A nanobody at the strand and helix of a DUF4160 protein

The starting design was a 120-residue nanobody that lay across a strand and a neighboring helix of its target, a DUF4160 domain-containing protein. All the structures and outcomes described here were predicted by computer, and none was measured in an experiment.

Target sequence: MPKIFEYLGIVIFFYSNEHEPIHVHAKKGEFQSKAEFGIRNGEITEIKIKNISGASPLKGKELKNFEIFLEKYAEKIVEKWVNYFVYHKDVEFEKITKKLK

Starting nanobody: EVQLVESGGGLVQAGGSLRLSCAASGFTISNYRLYWYRQAPGKEREWVAAIFSVRLTLYADSVKGRFTISRDNSKNTVYLQMNSLKPEDTAVYYCNVWLPGEYDDDEDYWGQGTQVTVSS

Structure prediction before any mutation:
């Protein structure tokens, strides 16, 4: 389960499941959420933030930060997902230290 | 001055639909992230949906494809189409914008809210 990004203490990683929509997990401390990507005509148009059974979801400021991260990095997340799960390539971990606007 | 004014709330039977509107003034909505939140009595305010670009929309798990956020830039207005309403959707619904400043951190602006009541 590779880590692919970290942003403001939120760890972004893949969980292995080829039968689900393209998705990514986000964890900070005890809190964890999943983002599922809706793609139409090659574009990311919708993101569903999902709860994970047995974990408290991201909320408040942490959820807002995760949502902004998704806006800026959704295309890179999908690219890393395809490289990892479809092409079986290694994916780079990137730490984002600057607050995204 | 920045203002957000929600409308379109009301009383509706379970399974029904409502369309909420948020009229914005003092800024142009096309350049900013826009949010819908809700707060039921005795509960914390919770995020419902966001629209971040012309086509990028985000939704909370609790709405499960029943709600659609949209905007009309020519009317400077954000919408929340609410279908298949359930009693647990009963809340005051708030429109929110987060205006990031280069010098100051972010400033949150909220409307006064519109009540949605879903009867069983």
């Amino acid at each position: 389960m590779p880590k692919i990004f970290e942003y403001l203490g939120i760890v972004i990683f893949f969980y292995s499941n080829e039968h689900e929509p393209i998705h990514v997990h986000a964890k900070k401390g005890e809190f964890q959420s999943k983002a599922e990507f809706g793609i139409r005509n090659g574009e990311i148009t919708e993101i569903k933030i999902k709860n994970i059974s047995g974990a408290s979801p991201l909320k408040g400021k942490e959820l807002k930060n995760f949502e902004i991260f998704l806006e800026k990095y959704a295309e890179k997340i999908v690219e890393k997902w395809v490289n990892y799960f479809v092409y079986h390539k290694d994916v780079e971990f990137e730490k984002i230290t600057k607050k995204l606007k | 001055e920045v203002q957000l004014v929600e409308s379109g709330g009301g009383l509706v039977q379970a399974g029904g639909s409502l369309r909420l509107s948020c009229a914005a003034s003092g800024f142009t909505i096309s350049n900013y992230r826009l949010y819908w939140y809700r707060q039921a009595p005795g509960k914390e305010r919770e995020w419902v949906a966001a629209i971040f670009s012309v086509r990028l929309t985000l939704y909370a798990d609790s709405v499960k494809g029943r709600f659609t956020i949209s905007r009309d830039n020519s009317k400077n207005t954000v919408y929340l189409q609410m279908n298949s309403l359930k009693p647990e959707d009963t809340a005051v619904y708030y429109c929110n914008v987060w205006l990031p400043g280069e010098y100051d951190d972010d400033e949150d602006y909220w409307g006064q809210g519109t009540q949605v009541t879903v009867s069983s």

Residues are numbered sequentially along each chain, without an antibody numbering scheme. The binder's Thr57, Tyr59 and Asp61, in and just after CDR2, formed backbone hydrogen bonds with the target's strand at Thr45, Ile47 and Ile49. Nearby, the binder's Trp47, Phe52, Leu56 and Leu58 covered the surface running from that strand to the target's Leu63, Glu67 and Glu71. CDR1 and CDR3 met the helix, where the binder's Arg33 paired with target Glu71 and its Tyr35, Trp98 and Asp108 gathered around target Lys64.

Each design was made from the best sequence so far, called the parent sequence, and compared with it. A substitution was carried forward only if its design became the new parent. All substitutions were in the binder.

The first design combined R33G in CDR1 with G101P in CDR3, and it ranked far lower than the parent sequence. Arg33 had rested against the target's Ile68, formed a salt bridge with Glu71 and hydrogen-bonded to the backbone of Lys101, despite lying near the like charge of Lys72. The binder's Gly101 had only grazed the target. The variant had no reliable placement. Losing the arginine or stiffening CDR3 with proline could each have been responsible.

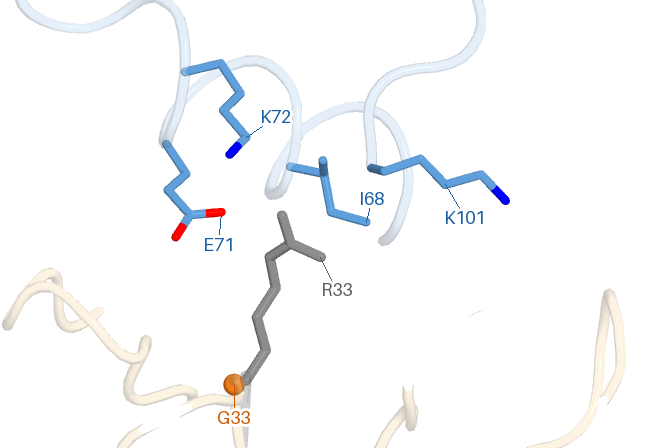
R33G is laid onto the parent's pose, with the old side chain in gray, the new one in orange and the target's Ile68, Glu71, Lys72 and Lys101 in blue. Dashes in these pictures mark polar contacts in a single prediction; the description keeps to bonds found in a majority of the models.

T57I, in CDR2, gave a much poorer predicted binder. Thr57 had paired its backbone with the target's Thr45 and Ile47, whereas isoleucine kept no lasting contact. The nanobody shifted, so that its Arg55 bonded to the backbone of Ile47, its Ser53 bonded to Glu71, and its Arg33 lost Glu71 and Lys101. Isoleucine has the same backbone groups as threonine, so the missing hydroxyl or added bulk probably disturbed the pairing indirectly.

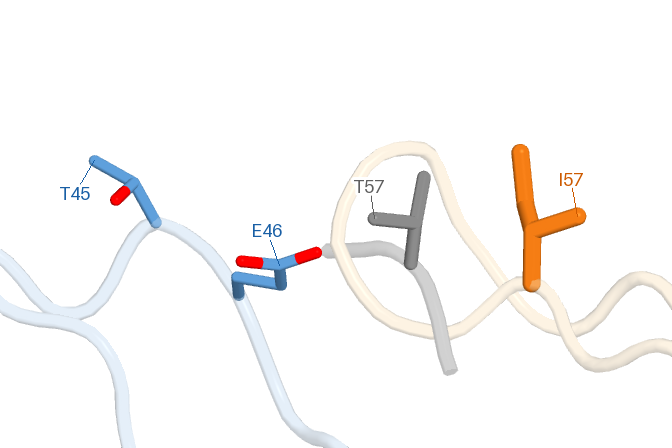
T57I is shown beside the target's Thr45 and Glu46.

Together, L58Y in CDR2 and D105W in CDR3 were predicted to diminish binding greatly. Leu58 had sat against the target's Ile47 and Glu67, while Asp105 had no steady partner. The complex could no longer be modelled with confidence. Tyrosine may have been too large for the space between strand and helix, but an effect of tryptophan on CDR3 could not be excluded.

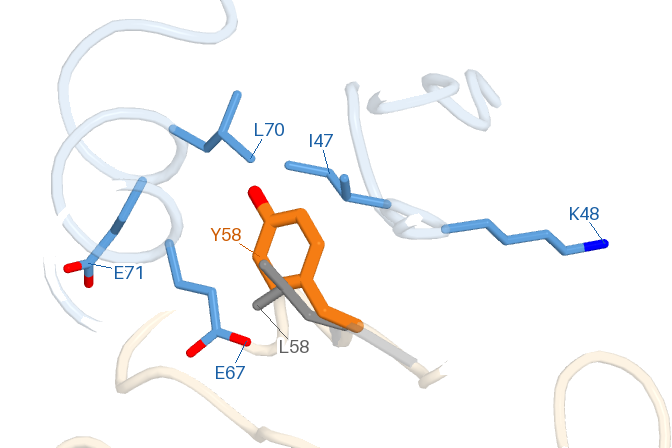
L58Y is laid onto the parent's pose among the target's Ile47, Lys48, Glu67, Leu70 and Glu71.

With F52H in CDR2, the design ranked lower. Phe52 had lain against the target's Glu67 and Glu71. Histidine hydrogen-bonded to Glu67 and touched Ile68, but the pose moved: the binder's Arg55 settled onto the strand, its Arg33 lost the Glu71 salt bridge and its Trp47 left Ile49. Glutamates have nonpolar carbons beneath their charged tips, and covering those may have mattered more here than adding a hydrogen bond.

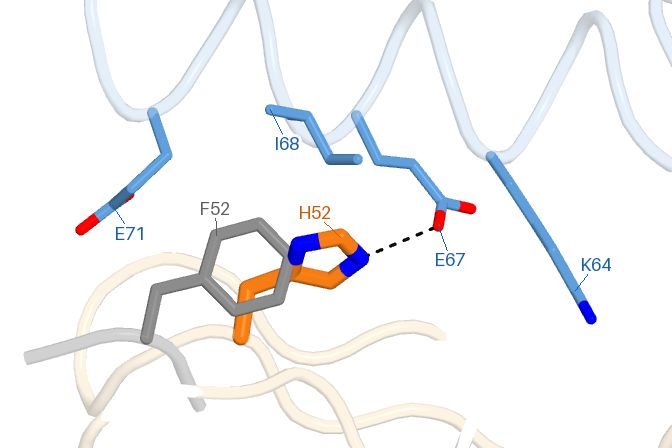
F52H is shown with the target's Lys64, Glu67, Ile68 and Glu71.

The CDR1 substitution Y35V produced a far poorer predicted binder. Tyr35 had leaned on the target's Lys64, and with valine there was no dependable pose. An aromatic ring offers a broad surface for a lysine's long side chain, which the short valine probably could not supply.

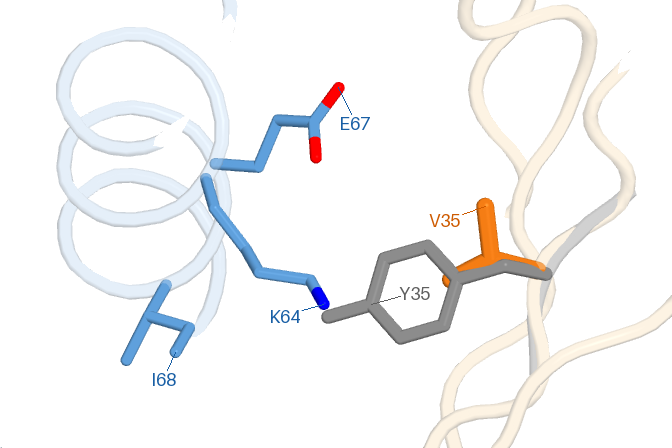
Y35V is laid onto the parent's pose near the target's Lys64, Glu67 and Ile68.

R33N ranked far below the parent sequence. The arginine's contacts with the target's Ile68, Glu71 and Lys101 gave way to an uncertain placement. Asparagine can form hydrogen bonds, but it is short and neutral and cannot form a salt bridge. With no second substitution present, this design showed that changing Arg33 was enough to upset the modelled complex.

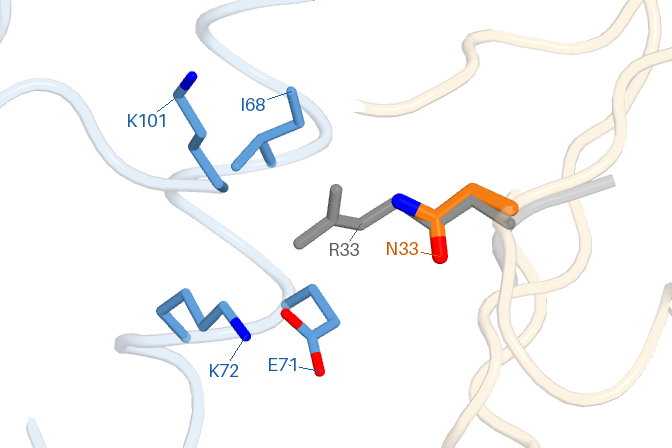
R33N is shown with the target's Ile68, Glu71, Lys72 and Lys101.

D108E, in CDR3, was predicted to diminish binding. Both the old aspartate and the new glutamate formed a salt bridge with the target's Lys64, so the contacts did not explain the difference. One possibility is that the longer, more flexible side chain was costlier to hold in place.

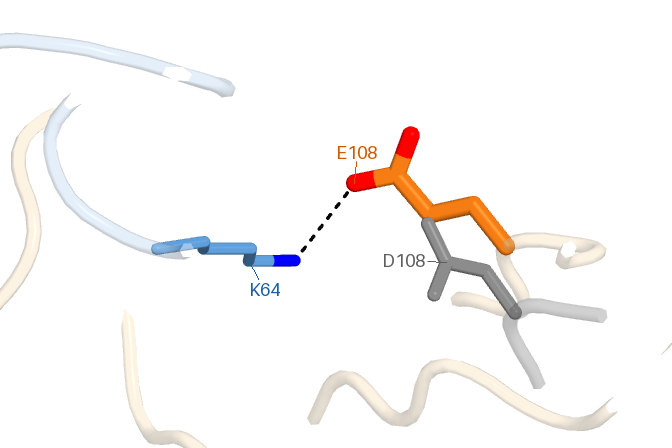
D108E is shown beside the target's Lys64.

The design carrying R33V was a much poorer predicted binder, with no trustworthy pose. Valine offered a nonpolar surface that might have suited the target's Ile68, but nothing to replace the arginine's bonds to Glu71 and the Lys101 backbone. Removing the positive charge near target Lys72 was apparently little compensation.

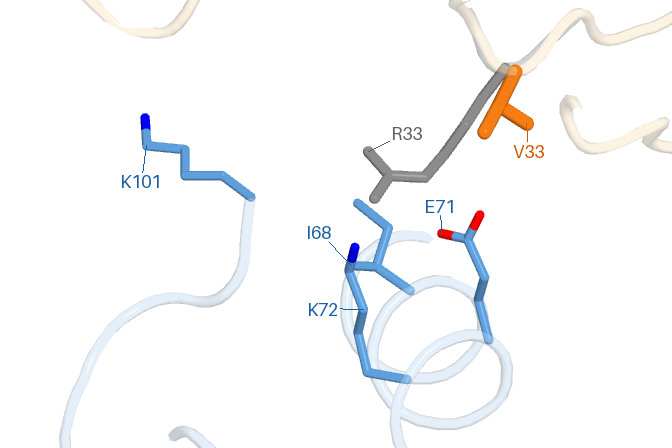
R33V is laid onto the parent's pose near the target's Ile68, Glu71, Lys72 and Lys101.

Pairing R33S with R55I in CDR2 sent the design far down the ranking. Each arginine had formed a salt bridge, Arg33 with the target's Glu71 and Arg55 with its Glu43, and without them the nanobody found no settled position. The result matched the other replacements of Arg33, so it said little about Arg55 itself.

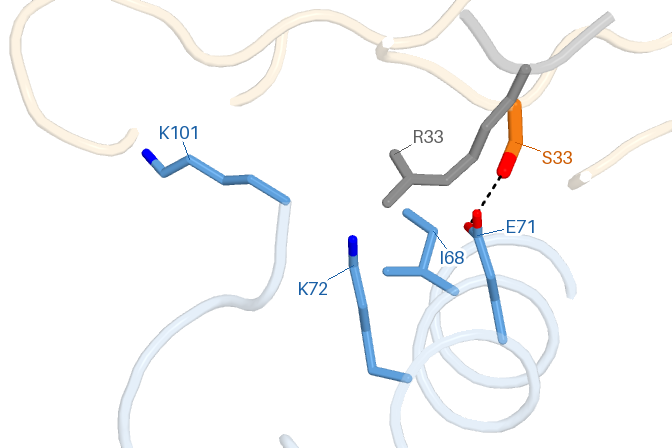
R33S is shown with the target's Ile68, Glu71, Lys72 and Lys101.

Y59F in CDR2 and W98D in CDR3 together gave a far better predicted binder, which became the parent sequence. Phe59 did what the tyrosine had done, resting on the target's Glu46 and pairing its backbone with Ile47 and Ile49. Trp98 had lain against the target's Lys64 and Ile68. Aspartate gave up Ile68 but stayed against Lys64 and added a salt bridge to it, while a more peripheral bridge from the binder's Asp106 to target Lys99 disappeared. A second acid at Lys64 was a plausible source of the gain, although this design alone could not separate the two substitutions.

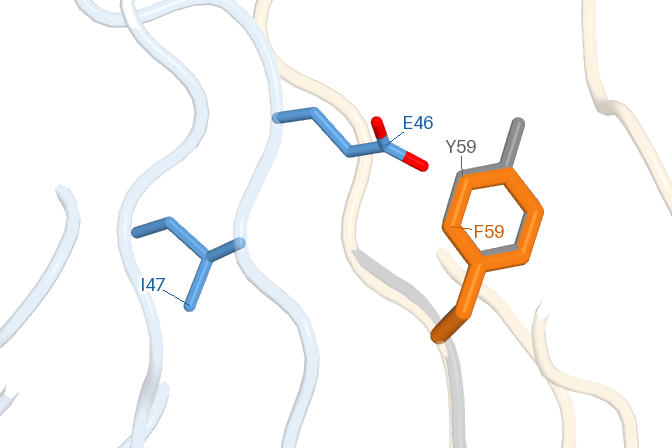
Y59F is shown beside the target's Glu46 and Ile47.

The next design combined L56G with F59Y, both in CDR2, and ranked far lower than the new parent. Leu56 had spanned the target's strand from Ile44 to Ile47 and reached Glu71 on the helix, while Phe59 had lain along Glu46. No convincing pose remained. Glycine removes the side chain and loosens the backbone, which made it the likelier cause, though the restored tyrosine had yet to be tested separately.

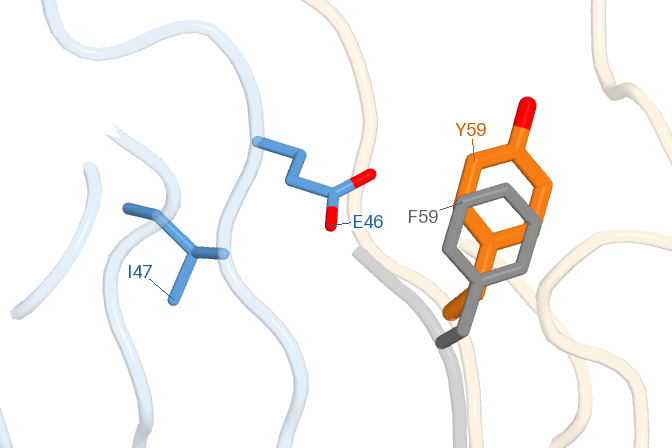
F59Y, one of this design's two substitutions, is shown with the target's Glu46 and Ile47.

F59Y alone left the ranking essentially unchanged, and the parent sequence kept Phe59. Either ring rested on the target's Glu46, with the same backbone bonds to Ile47 and Ile49. Since the hydroxyl made so little difference, the earlier gain could be assigned mainly to W98D, and the preceding loss mainly to L56G.

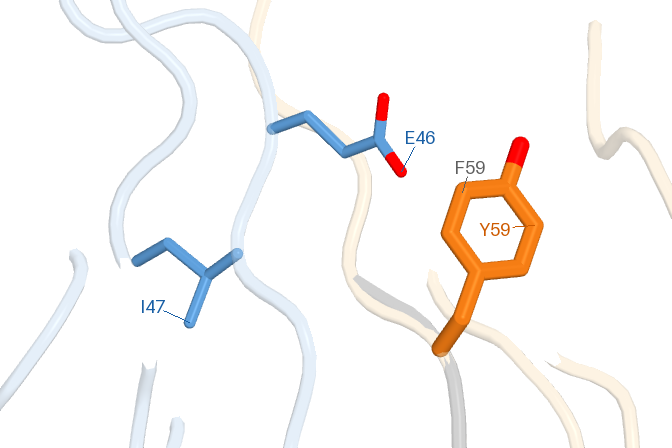
F59Y is shown next to the target's Glu46 and Ile47.

F59W made a poorer predicted binder. Tryptophan kept the backbone pairing but lost the contact with the target's Glu46. The binder's Asp61 and its own Lys64 gained contacts with target Lys48, while hydrogen bonds from the binder's Thr57 and Asp61 to the backbones of target Thr45 and Asn51 were lost. The larger ring seemed to disturb the fit along the strand.

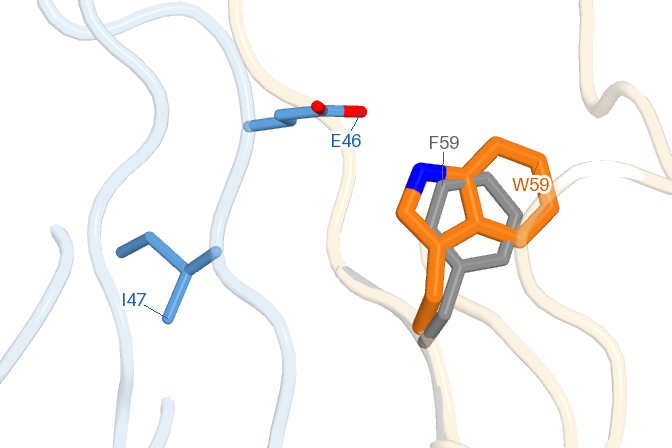
F59W is shown with the target's Glu46 and Ile47.

With F59L, the design ranked below the parent sequence. Leucine preserved both the contact with the target's Glu46 and the backbone pairing, and the binder's Trp47 gained a hydrogen bond to target Glu67. However, the binder's Thr57 again lost a bond to the backbone of Thr45. Taken together, the variants at position 59 suggested that a single aromatic ring supported this stretch best.

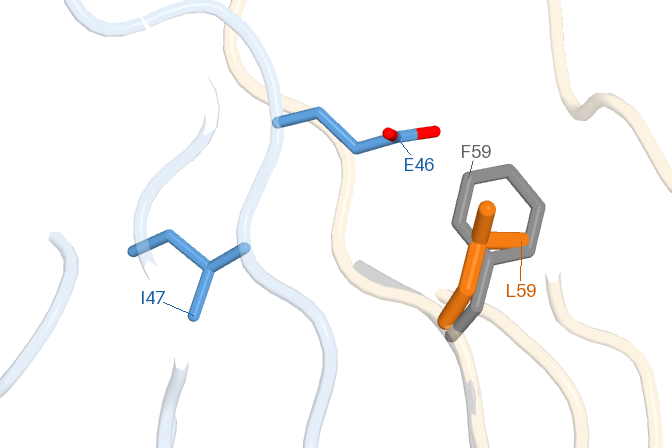
F59L is shown beside the target's Glu46 and Ile47.

L56V was predicted to diminish binding sharply. Where leucine had touched the target's Ile44, Thr45, Glu46, Ile47 and Glu71, valine reached only Ile47, and the neighboring Thr57 lost a bond to the target's Thr45 backbone. As with glycine, the likely problem was reach, since valine is hydrophobic but too short to bridge strand and helix.

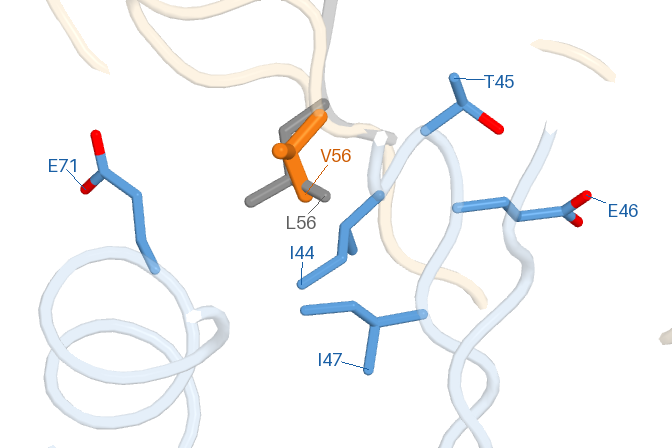
L56V is shown among the target's Ile44, Thr45, Glu46, Ile47 and Glu71.

N96T, at the base of CDR3, ranked far lower. Asn96 had only brushed the target's Lys64 in the parent's model, yet with threonine the nanobody could not be placed reliably. So light a contact did not account for so large a change. The asparagine may have helped to shape the loop or the space around the lysine.

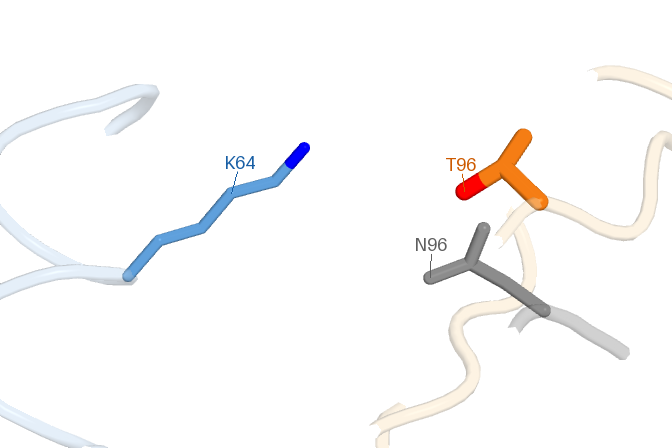
N96T is shown near the target's Lys64.

A much poorer predicted binder came from Y35I. The tyrosine's contact with the target's Lys64 gave way to an unresolved pose. Isoleucine is larger than valine but fared similarly, suggesting that the position needed the length or flat face of the ring as well as a nonpolar surface.

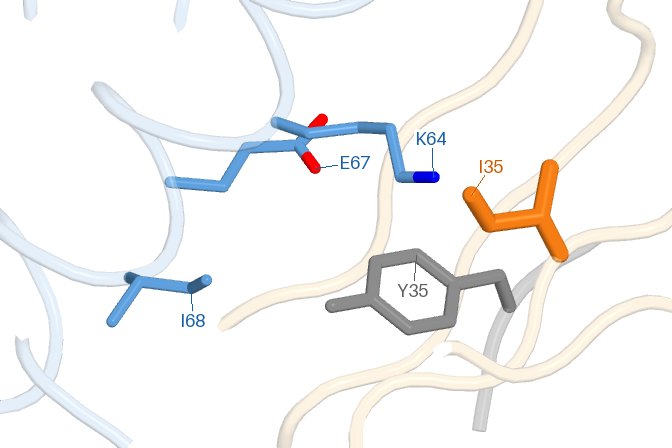
Y35I is shown with the target's Lys64, Glu67 and Ile68.

F52M was predicted to boost binding, and this design became the parent sequence. Methionine lay against the target's Glu67 and Glu71, as phenylalanine had, and the gains appeared around it. The binder's Trp47 hydrogen-bonded to Glu67, and its Val54 settled against Glu71 and bonded to it through the backbone. Unlike histidine, methionine kept the position nonpolar, and its flexibility may have let its neighbors move closer to the helix.

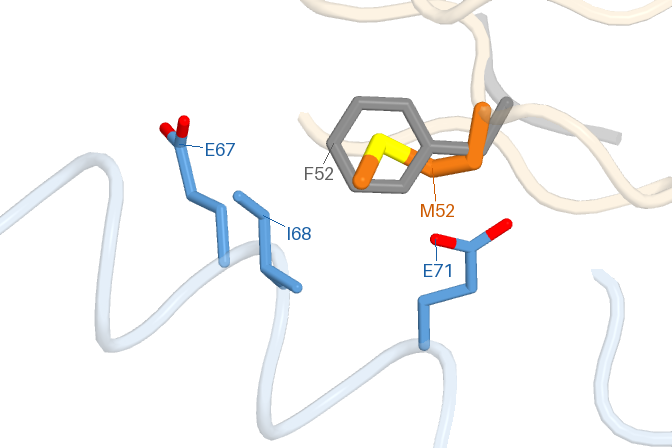
F52M is shown with the target's Glu67, Ile68 and Glu71.

With N96W, the design ranked lower than this parent. Asn96 by now formed a hydrogen bond with the target's Lys64, whereas tryptophan simply pressed against it. The binder's Asp98 and Asp108 both lost their salt bridges to that lysine, and its Trp47 lost the bond to Glu67, though its Arg33 gained contact with Glu71. The bulky ring probably crowded the polar groups around Lys64. Since threonine had also ranked lower, asparagine's particular shape seemed to matter as well as its modest size.

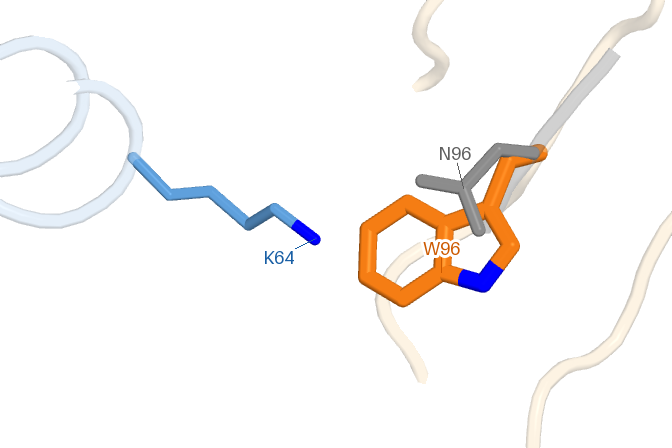
N96W is shown beside the target's Lys64.

The best design overall therefore carried F52M, Y59F and W98D. It ranked far higher than the starting design, and its interface was predicted with confidence.

Final nanobody: EVQLVESGGGLVQAGGSLRLSCAASGFTISNYRLYWYRQAPGKEREWVAAIMSVRLTLFADSVKGRFTISRDNSKNTVYLQMNSLKPEDTAVYYCNVDLPGEYDDDEDYWGQGTQVTVSS

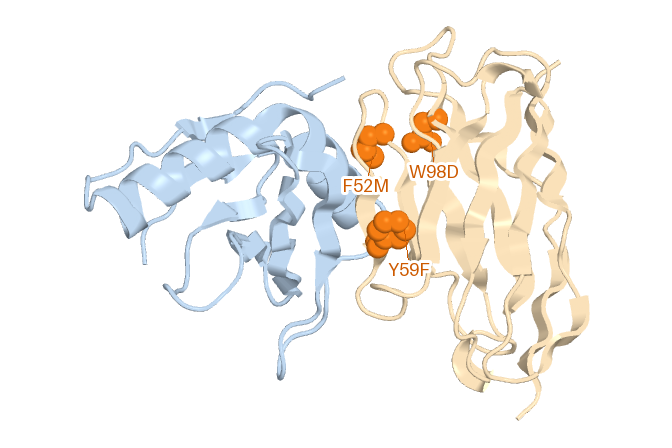
The whole final complex is shown with the target in pale blue, the binder in pale orange and the side chains that differ from the start as orange spheres.

Along the target's strand, the predictions favored a binder that paired its backbone with Thr45, Ile47 and Ile49. That pairing was best supported by threonine at binder position 57 and phenylalanine or tyrosine at 59. Between strand and helix, they favored nonpolar side chains with enough reach, namely leucine at 56 and methionine at 52. Trp47 and Leu58 also lay there throughout the parent sequences, but neither was tested alone.

On the helix, the predictions favored matching the target's charges. Its Glu71 was best served by the long, positive Arg33. Its Lys64 was best served by the ring of Tyr35 alongside it, with Asn96 and the short acids Asp98 and Asp108 as polar partners. The changes to avoid were shortening the side chains at 33, 35 or 56, putting isoleucine at 57 or histidine at 52, using leucine or tryptophan at 59, and altering Asn96 or lengthening Asp108. A new hydrogen bond or salt bridge tended to accompany a higher rank only when the strand pairing and the main charge pairs on the helix survived with it.